The binder covers a largely hydrophobic surface of helices, strands and loops on a CheW-like domain-containing protein from Hahella. It starts as a minibinder of 83 residues in four helices.

Target sequence: MNHQTAYYLVNCSGRSICLPAEDILYLASAEEVTEKQQITCIRFSGQWYPVYGFNSNWIPASGLQPEEKKVILLKAAFGNTPAMALSCHSLFKLRTASKVYPIPSCMRKLSPIEGLIRQNSDWHLFATSLTITRFFEKVLSYGASESRSVAEHPPIQRSVGLAS

Starting binder: MSKKKENEILRIALALNLNPFDKLEKMSEEELEAFLEGFKKEKTEEEKKKYFINILKKQADEAIKKYGLTKEEFDEIIKIFKN

Backbone model:
Amino acid sequence: MNHQTAYYLVNCSGRSICLPAEDILYLASAEEVTEKQQITCIRFSGQWYPVYGFNSNWIPASGLQPEEKKVILLKAAFGNTPAMALSCHSLFKLRTASKVYPIPSCMRKLSPIEGLIRQNSDWHLFATSLTITRFFEKVLSYGASESRSVAEHPPIQRSVGLAS
Amino acid sequence: MSKKKENEILRIALALNLNPFDKLEKMSEEELEAFLEGFKKEKTEEEKKKYFINILKKQADEAIKKYGLTKEEFDEIIKIFKN
Repeated sequence: MNHQTAYYLVNCSGRSICLPAEDILYLASAEEVTEKQQITCIRFSGQWYPVYGFNSNWIPASGLQPEEKKVILLKAAFGNTPAMALSCHSLFKLRTASKVYPIPSCMRKLSPIEGLIRQNSDWHLFATSLTITRFFEKVLSYGASESRSVAEHPPIQRSVGLAS
Repeated sequence: MSKKKENEILRIALALNLNPFDKLEKMSEEELEAFLEGFKKEKTEEEKKKYFINILKKQADEAIKKYGLTKEEFDEIIKIFKN
């Protein structure tokens, strides 16, 4: 039996990105999103996860982004638990993708993009839940360091890393 | 440089880094191969960095105008990609 990786094409703030289907644990409606203690979040399997998205300039930001009515839960590096929830406009399953073309490491330094994937005659940008999560952690943490009095302590208590 | 200024420089660098990607969906196979030629594995990491930086510099006039950058600010952005 041939193993074919299934992919989703996800639109975030007008830009499409291709993700392995296994990296998306759950698709939710924006109506399932709520705010608890000033944190936009969603519940999955008894736990709360923060919702983030790409803003109109494709920079990480907190919460649902304008006109986005869907949220996908992105798989963490370990286990089948979510790391974060990502705001998106739409997504569809790609029927078949032929191969992934890695991009150079110098182009990956400030981006979640790992490669290009070809479907028929079209190219799509390719990322994983891990690269997206690490990119959001990096950019949001960088903005949070503007508040110098906030000492970095236990990693589990993120205040809102939404400051630009 | 202040932390606030550093954050703004990072945000602009992120936006500039996406410009080469914006055109990828529309490239022919030939155009993509030419784009990737500067990144072939026969080239050193330093040669690949120089090639990418040259792509960004070719976009500099538009970026400087769009974001109101000084040359010094643009040079700080380029440093991010050199490191």

All structures and effects described here are computed, with each predicted complex judged at its interface, and none is measured. Every variant is compared with the parent sequence, the best design up to that point. Substitutions are always in the binder, and the residues they contact belong to the target.

## Variant 1

The substitutions p.Phe21Met, p.Phe52Asp and p.Phe81Glu remove three rings. Phe21 rests against target Ile103, Met107, Ile113 and Leu125, Phe52 against Cys106 and Met107, and Phe81 against Leu110.

Predicted affinity decreases, and no reliable pose emerges. Placing two carboxylates beside nonpolar partners is probably costly.

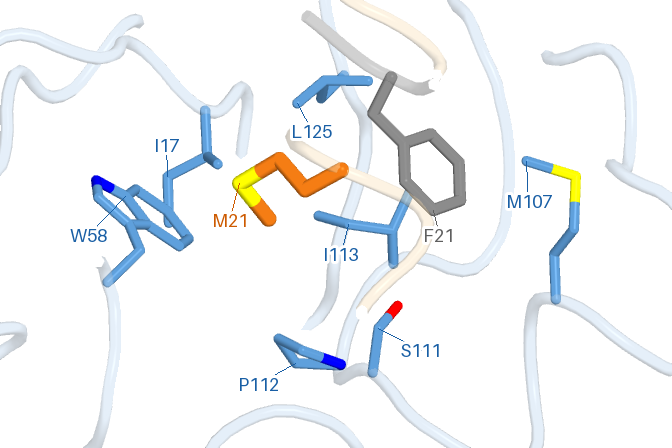
Position 21 in p.Phe21Met near target Met107, Ile113 and Leu125, with the old side chain gray, the new one orange and target residues blue. The close-ups each come from a single predicted structure, whose polar contacts are dashed; the text follows the consensus of the predictions, so the two can differ.

## Variant 2

Glu25 grazes target Ser16 and Trp123, and Met27 grazes Trp123. They undergo p.Glu25His and p.Met27Trp.

The pair is predicted to be tolerated, and the parent sequence stays. His25 remains peripheral, while Trp27 makes a backbone hydrogen bond with Trp123, which need not depend on its ring.

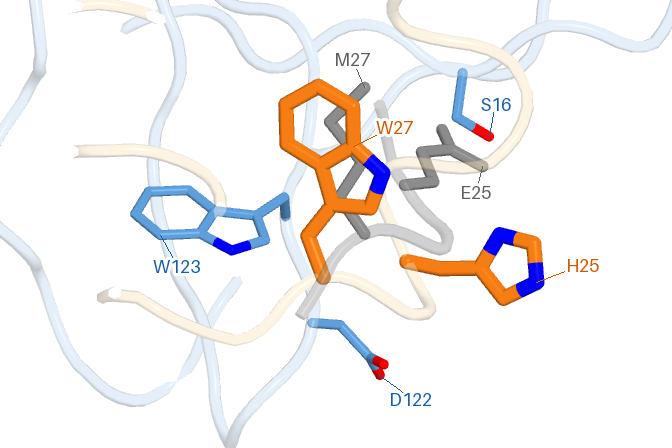
Substitutions p.Glu25His and p.Met27Trp beside target Ser16, Asp122 and Trp123.

## Variant 3

Here p.Glu25Met accompanies p.Ile80Glu. Glu25 has only glancing contacts, whereas Ile80 lies against target Leu110 and makes a backbone hydrogen bond with Lys109.

The modelled interaction gets stronger, and both substitutions enter the parent sequence. Met25 reaches Leu116, Trp123 and Leu125, while Glu80 keeps the hydrogen bond but leaves Leu110. A flexible nonpolar chain plausibly suits the patch near position 25 better than a charge does.

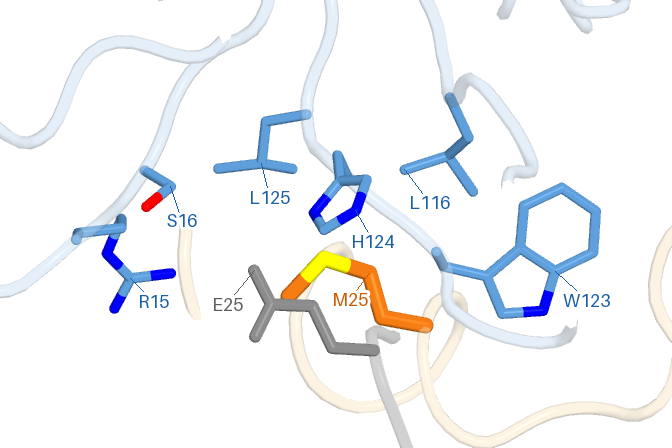
Substitution p.Glu25Met near target Leu116, Trp123 and Leu125.

## Variant 4

With p.Met25Ser and p.Ile53Asp, the changes fall on the methionine covering target Leu116, Trp123 and Leu125 and on an isoleucine with no steady target contact.

The variant is predicted to bind much worse, and its placement is uncertain. Serine is probably too short for the patch, and Asp53 may also unsettle the binder's fold.

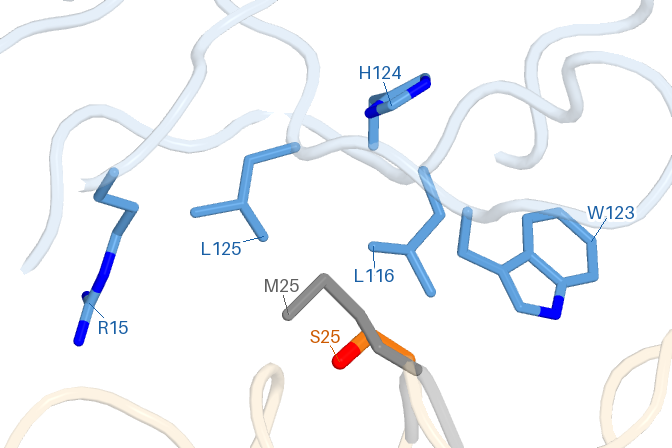
Substitution p.Met25Ser near target Leu116, Trp123 and Leu125.

## Variant 5

This variant combines p.Asn17Thr, p.Lys49Arg and p.Phe52Lys. Asn17 skims target Met107 and Lys109 to Ser111, Lys49 skims Cys106, and Phe52 covers Cys106 and Met107.

Predicted affinity decreases sharply, with no dependable pose. A charge replacing the ring at 52 is a likely contributor, though it is not tested alone.

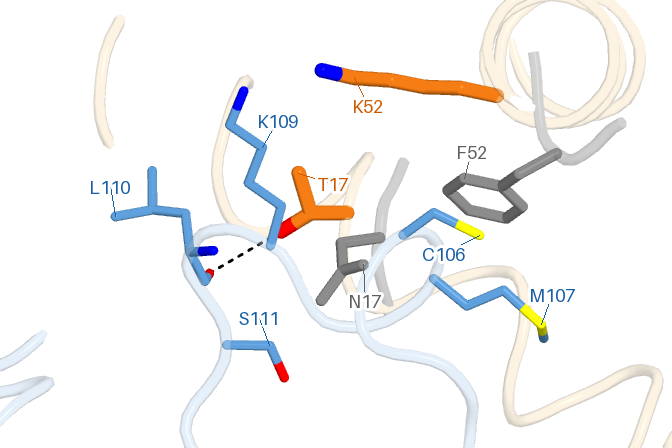
Substitutions p.Asn17Thr and p.Phe52Lys near target Cys106, Met107 and Leu110.

## Variant 6

The substitution p.Phe21Gln replaces the ring among target Ile103, Met107, Ile113 and Leu125, and p.Glu80Tyr alters a residue whose backbone bonds with Lys109.

Predicted affinity is essentially unchanged, so neither is kept. Gln21 hydrogen bonds to Arg15 and Ser111 while still touching Ile113, and Tyr80 meets Leu110. These contacts may compensate for the lost ring.

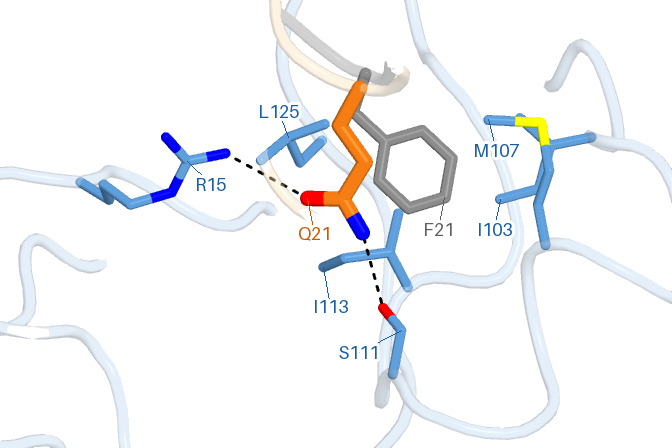
Substitution p.Phe21Gln near target Arg15, Ser111 and Ile113.

## Variant 7

Leu14 sits against target Leu110 and Phe135, and Phe21 occupies its hydrophobic pocket. The substitutions are p.Leu14Asp and p.Phe21Ala.

Together they are predicted to be very damaging, and the complex cannot be modelled with confidence. Aspartate would be hard to bury, and alanine offers neither phenylalanine's bulk nor glutamine's hydrogen bonds.

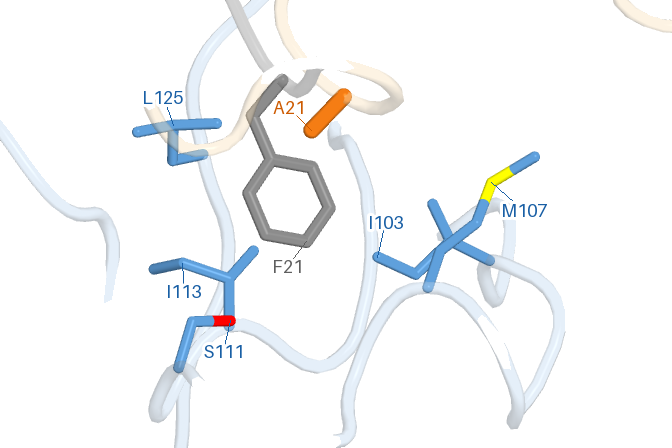
Substitution p.Phe21Ala among target Ile103, Met107, Ile113 and Leu125.

## Variant 8

Next come p.Leu10Tyr and p.Phe39His. Leu10 contacts target Leu110 and Tyr142, and Phe39 lies over Pro104, Cys106 and Met107.

The modelled interaction gets weaker, and the pose is unreliable. Both substitutions bring polar atoms to nonpolar contacts, so either could be responsible.

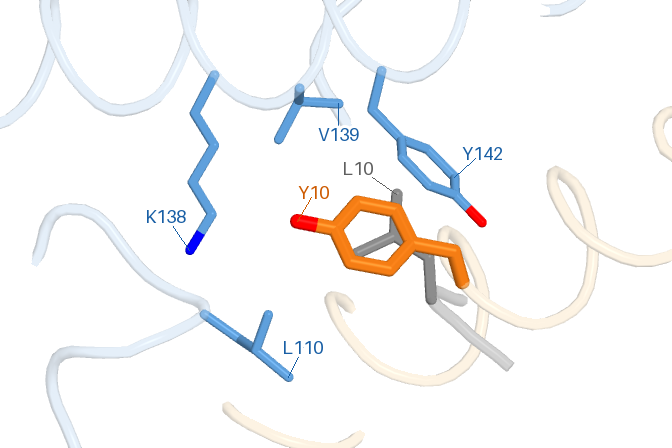
Substitution p.Leu10Tyr near target Leu110, Val139 and Tyr142.

## Variant 9

The substitutions p.Leu18Phe, p.Leu36Phe and p.Phe52Tyr enlarge residues that touch, respectively, target Trp58, Tyr101, and Cys106 with Met107.

They are predicted to weaken binding and yield no trustworthy arrangement. Crowding at already fitted contacts is one possible explanation.

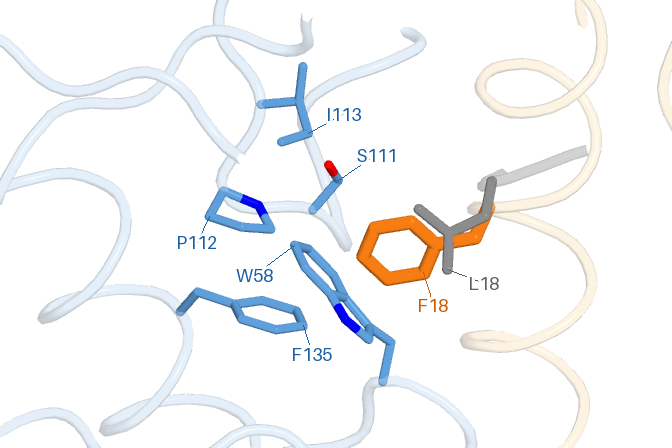
Substitution p.Leu18Phe near target Trp58, Ile113 and Phe135.

## Variant 10

Glu6 brushes target Tyr142, and Leu10 leans on Leu110 and Tyr142. They undergo p.Glu6Arg and p.Leu10Val.

This design is predicted to bind worse, with its docking left in doubt. Valine is shorter than leucine and less favorable in a helix, so it may fail to bridge the two partners.

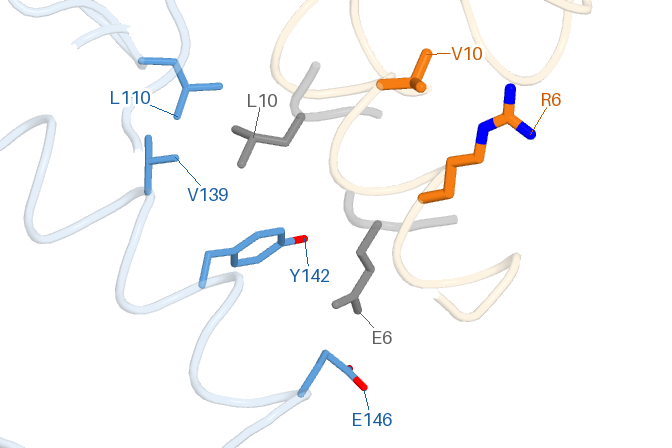
Substitutions p.Leu10Val and p.Glu6Arg, laid onto the earlier design's pose, near target Leu110, Tyr142 and Glu146.

## Variant 11

This variant carries p.Leu10Phe, p.Leu14Ile and p.Lys49Gln. Leu10 meets target Leu110 and Tyr142, Leu14 meets Leu110 and Phe135, and Lys49 just reaches Cys106.

Predicted affinity increases greatly, and all three join the parent sequence. Phe10 and Ile14 keep their predecessors' partners and each add Val139, while Gln49 stays marginal. Binder Asn17 and Phe81 also settle against Leu110. Fuller coverage of this nonpolar patch probably explains the gain, although no single substitution can be credited.

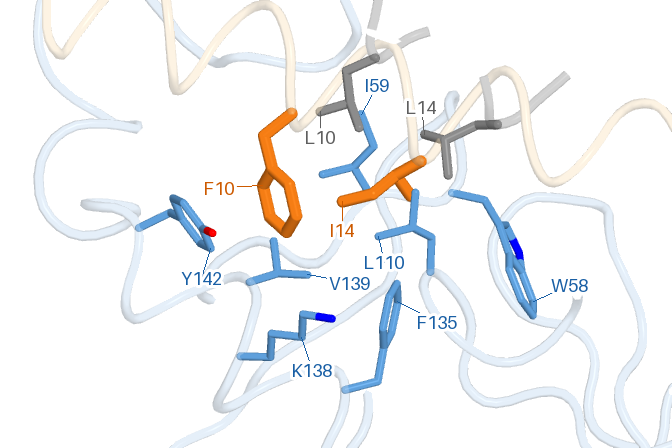
Substitutions p.Leu14Ile and p.Leu10Phe near target Leu110, Phe135, Val139 and Tyr142.

## Variant 12

The substitution p.Ile14Leu reverts the residue against target Leu110, Phe135 and Val139, and p.Lys82Ala trims one that grazes Lys109.

The modelled interaction gets much weaker. Leu14 trades Val139 for Ile59. Although new hydrogen bonds form elsewhere, binder Phe21 loses Met107 and Glu45 loses its bond to Ser105. Branching at 14 may affect how the binder sits, but Ala82 could contribute too.

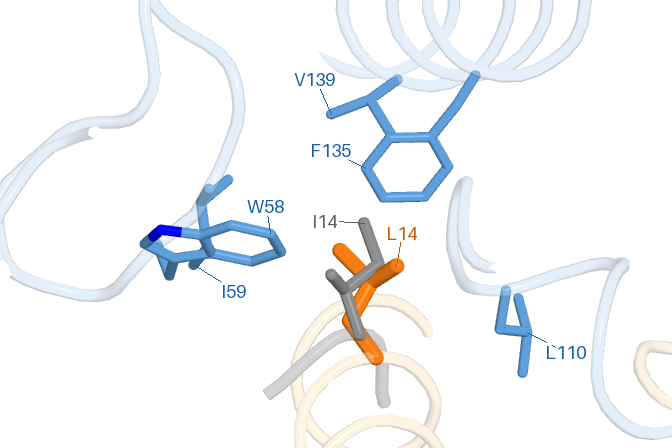
Substitution p.Ile14Leu near target Ile59, Leu110, Phe135 and Val139.

## Variant 13

Lys48 lightly touches target Cys106, and Tyr67 has no consistent partner on the target. The substitutions are p.Lys48Phe and p.Tyr67His.

The pair is predicted to weaken binding markedly. Phe48 gains a firmer contact with Cys106, but binder Phe35 loses Met107, and Phe39 loses both Cys106 and Met107. The new ring may displace its neighbors, or His67, still away from the target, may disturb the fold.

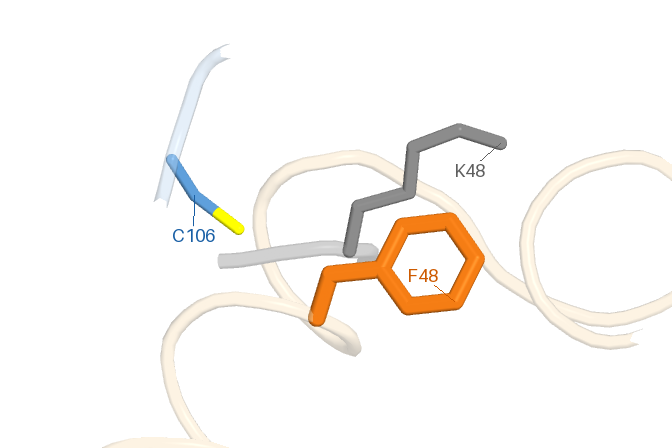
Substitution p.Lys48Phe beside target Cys106.

## Variant 14

Here p.Phe39Leu shrinks the residue over target Pro104, Cys106 and Met107, and p.Tyr67Gln changes one outside the interface.

Predicted affinity decreases steeply, and no convincing pose is found. Leucine may cover less of the surface than a flat ring, though the loss of Tyr67, shared with variant 13, is also suspect.

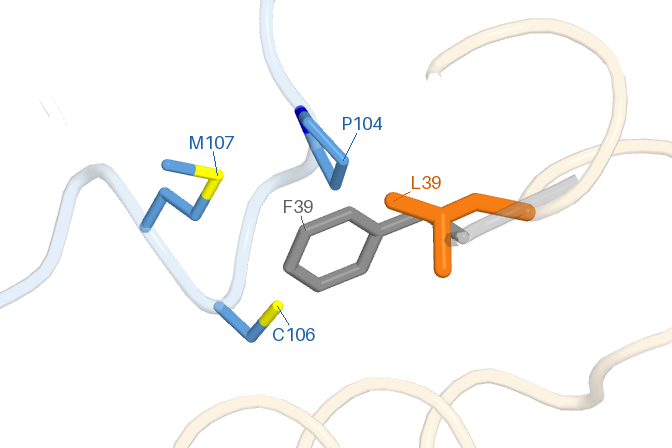
Substitution p.Phe39Leu near target Pro104, Cys106 and Met107.

## Variant 15

The substitutions p.Glu6Lys and p.Glu42Met remove two acidic residues, neither in steady contact with the target.

The combination is predicted to be advantageous and becomes the parent sequence. Lys6 grazes Tyr142, Met42 makes no lasting contact, and binder Glu80 gains a hydrogen bond to Tyr142. These small changes do not clearly explain the gain.

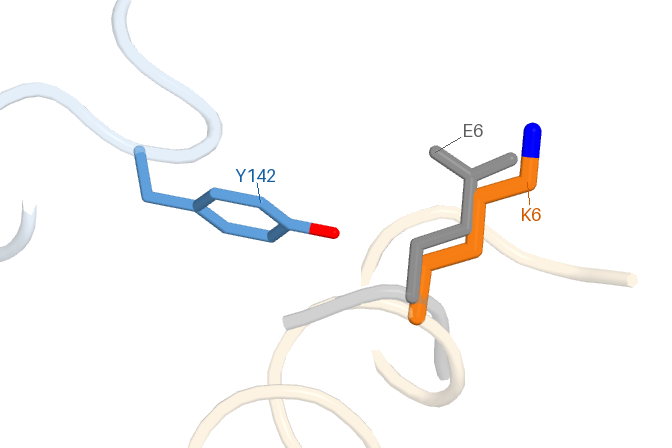
Substitution p.Glu6Lys beside target Tyr142.

## Variant 16

Phe21 contacts target Ile103, Met107, Ile113 and Leu125, and Phe81 contacts Leu110. They undergo p.Phe21His and p.Phe81Trp.

The variant is predicted to bind worse and is set aside. His21 hydrogen bonds to the backbone of Met107 but keeps only Ile113 as a packing partner, while Trp81 stays on Leu110. Binder Asn17 exchanges its Leu110 packing for hydrogen bonds to the target backbone. The polar gains apparently compensate less well than in variant 6.

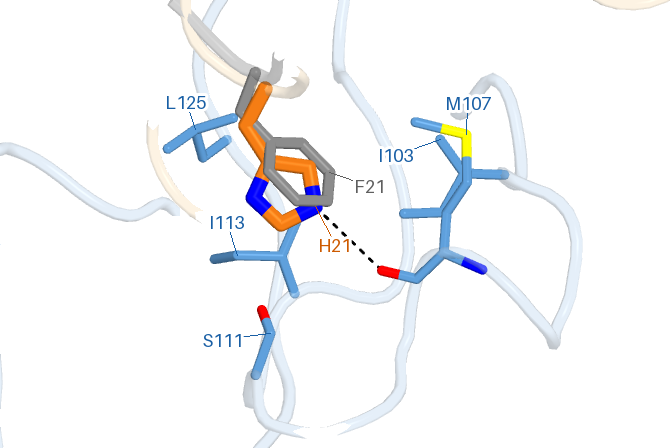
Substitution p.Phe21His among target Ile103, Met107, Ile113 and Leu125.

## Variant 17

The substitution p.Arg11Lys changes a residue lying along target Ile59, and p.Gly38Lys one with no regular target contact.

The modelled interaction holds steady, and the parent sequence is retained. Lys11 still meets Ile59, probably because either residue supplies a long aliphatic stem, and Lys38 finds no steady partner.

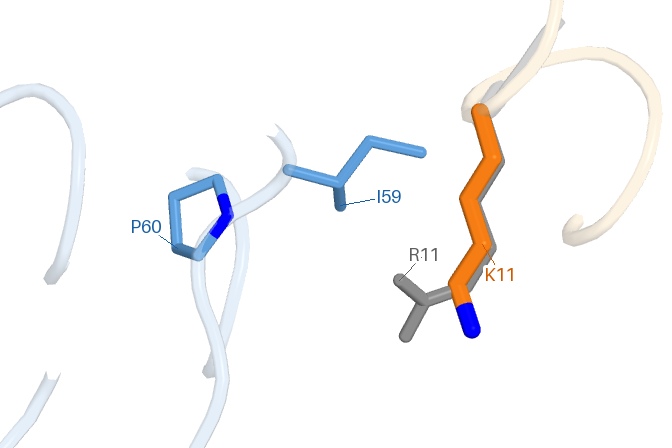
Substitution p.Arg11Lys near target Ile59 and Pro60.

## The resulting design and its target

The best design is variant 15, which carries p.Glu6Lys, p.Leu10Phe, p.Leu14Ile, p.Glu25Met, p.Glu42Met, p.Lys49Gln and p.Ile80Glu. It is predicted to bind far better than the start, with a confidently modelled interface.

Final binder: MSKKKKNEIFRIAIALNLNPFDKLMKMSEEELEAFLEGFKKMKTEEEKQKYFINILKKQADEAIKKYGLTKEEFDEIIKEFKN

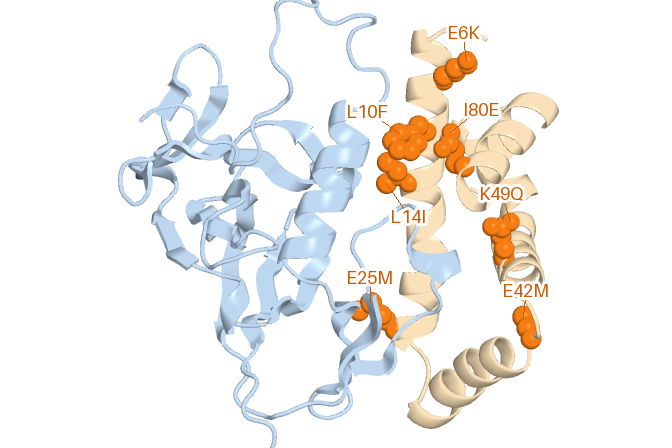
The whole final complex, with the target pale blue, the binder pale orange and side chains that differ from the start as orange spheres.

The predictions favor close nonpolar coverage by the binder's first helix: Phe10 and Ile14 around target Leu110 and Val139, Leu18 on Trp58, and Met25 on Trp123 and Leu125. Phe21 fills the pocket beside target Ile113, although glutamine is tolerated there alongside Tyr80. From the other helices, binder Phe35, Phe39 and Phe52 cover target Met107 and its neighbors, and Phe81 meets Leu110. Polar links complete the interface, with binder Asp22 and Glu29 forming salt bridges to target Arg15 and Arg118, and Glu45 and Glu80 hydrogen bonding to Ser105 and Tyr142.

The predictions disfavor charges at binder positions 14, 52 and 81, small side chains at 10, 21 and 25, added bulk at 18, 36 and 48, and replacement of Phe39 or Tyr67. Each of these cautions comes from combined substitutions, so the individual contributions remain uncertain.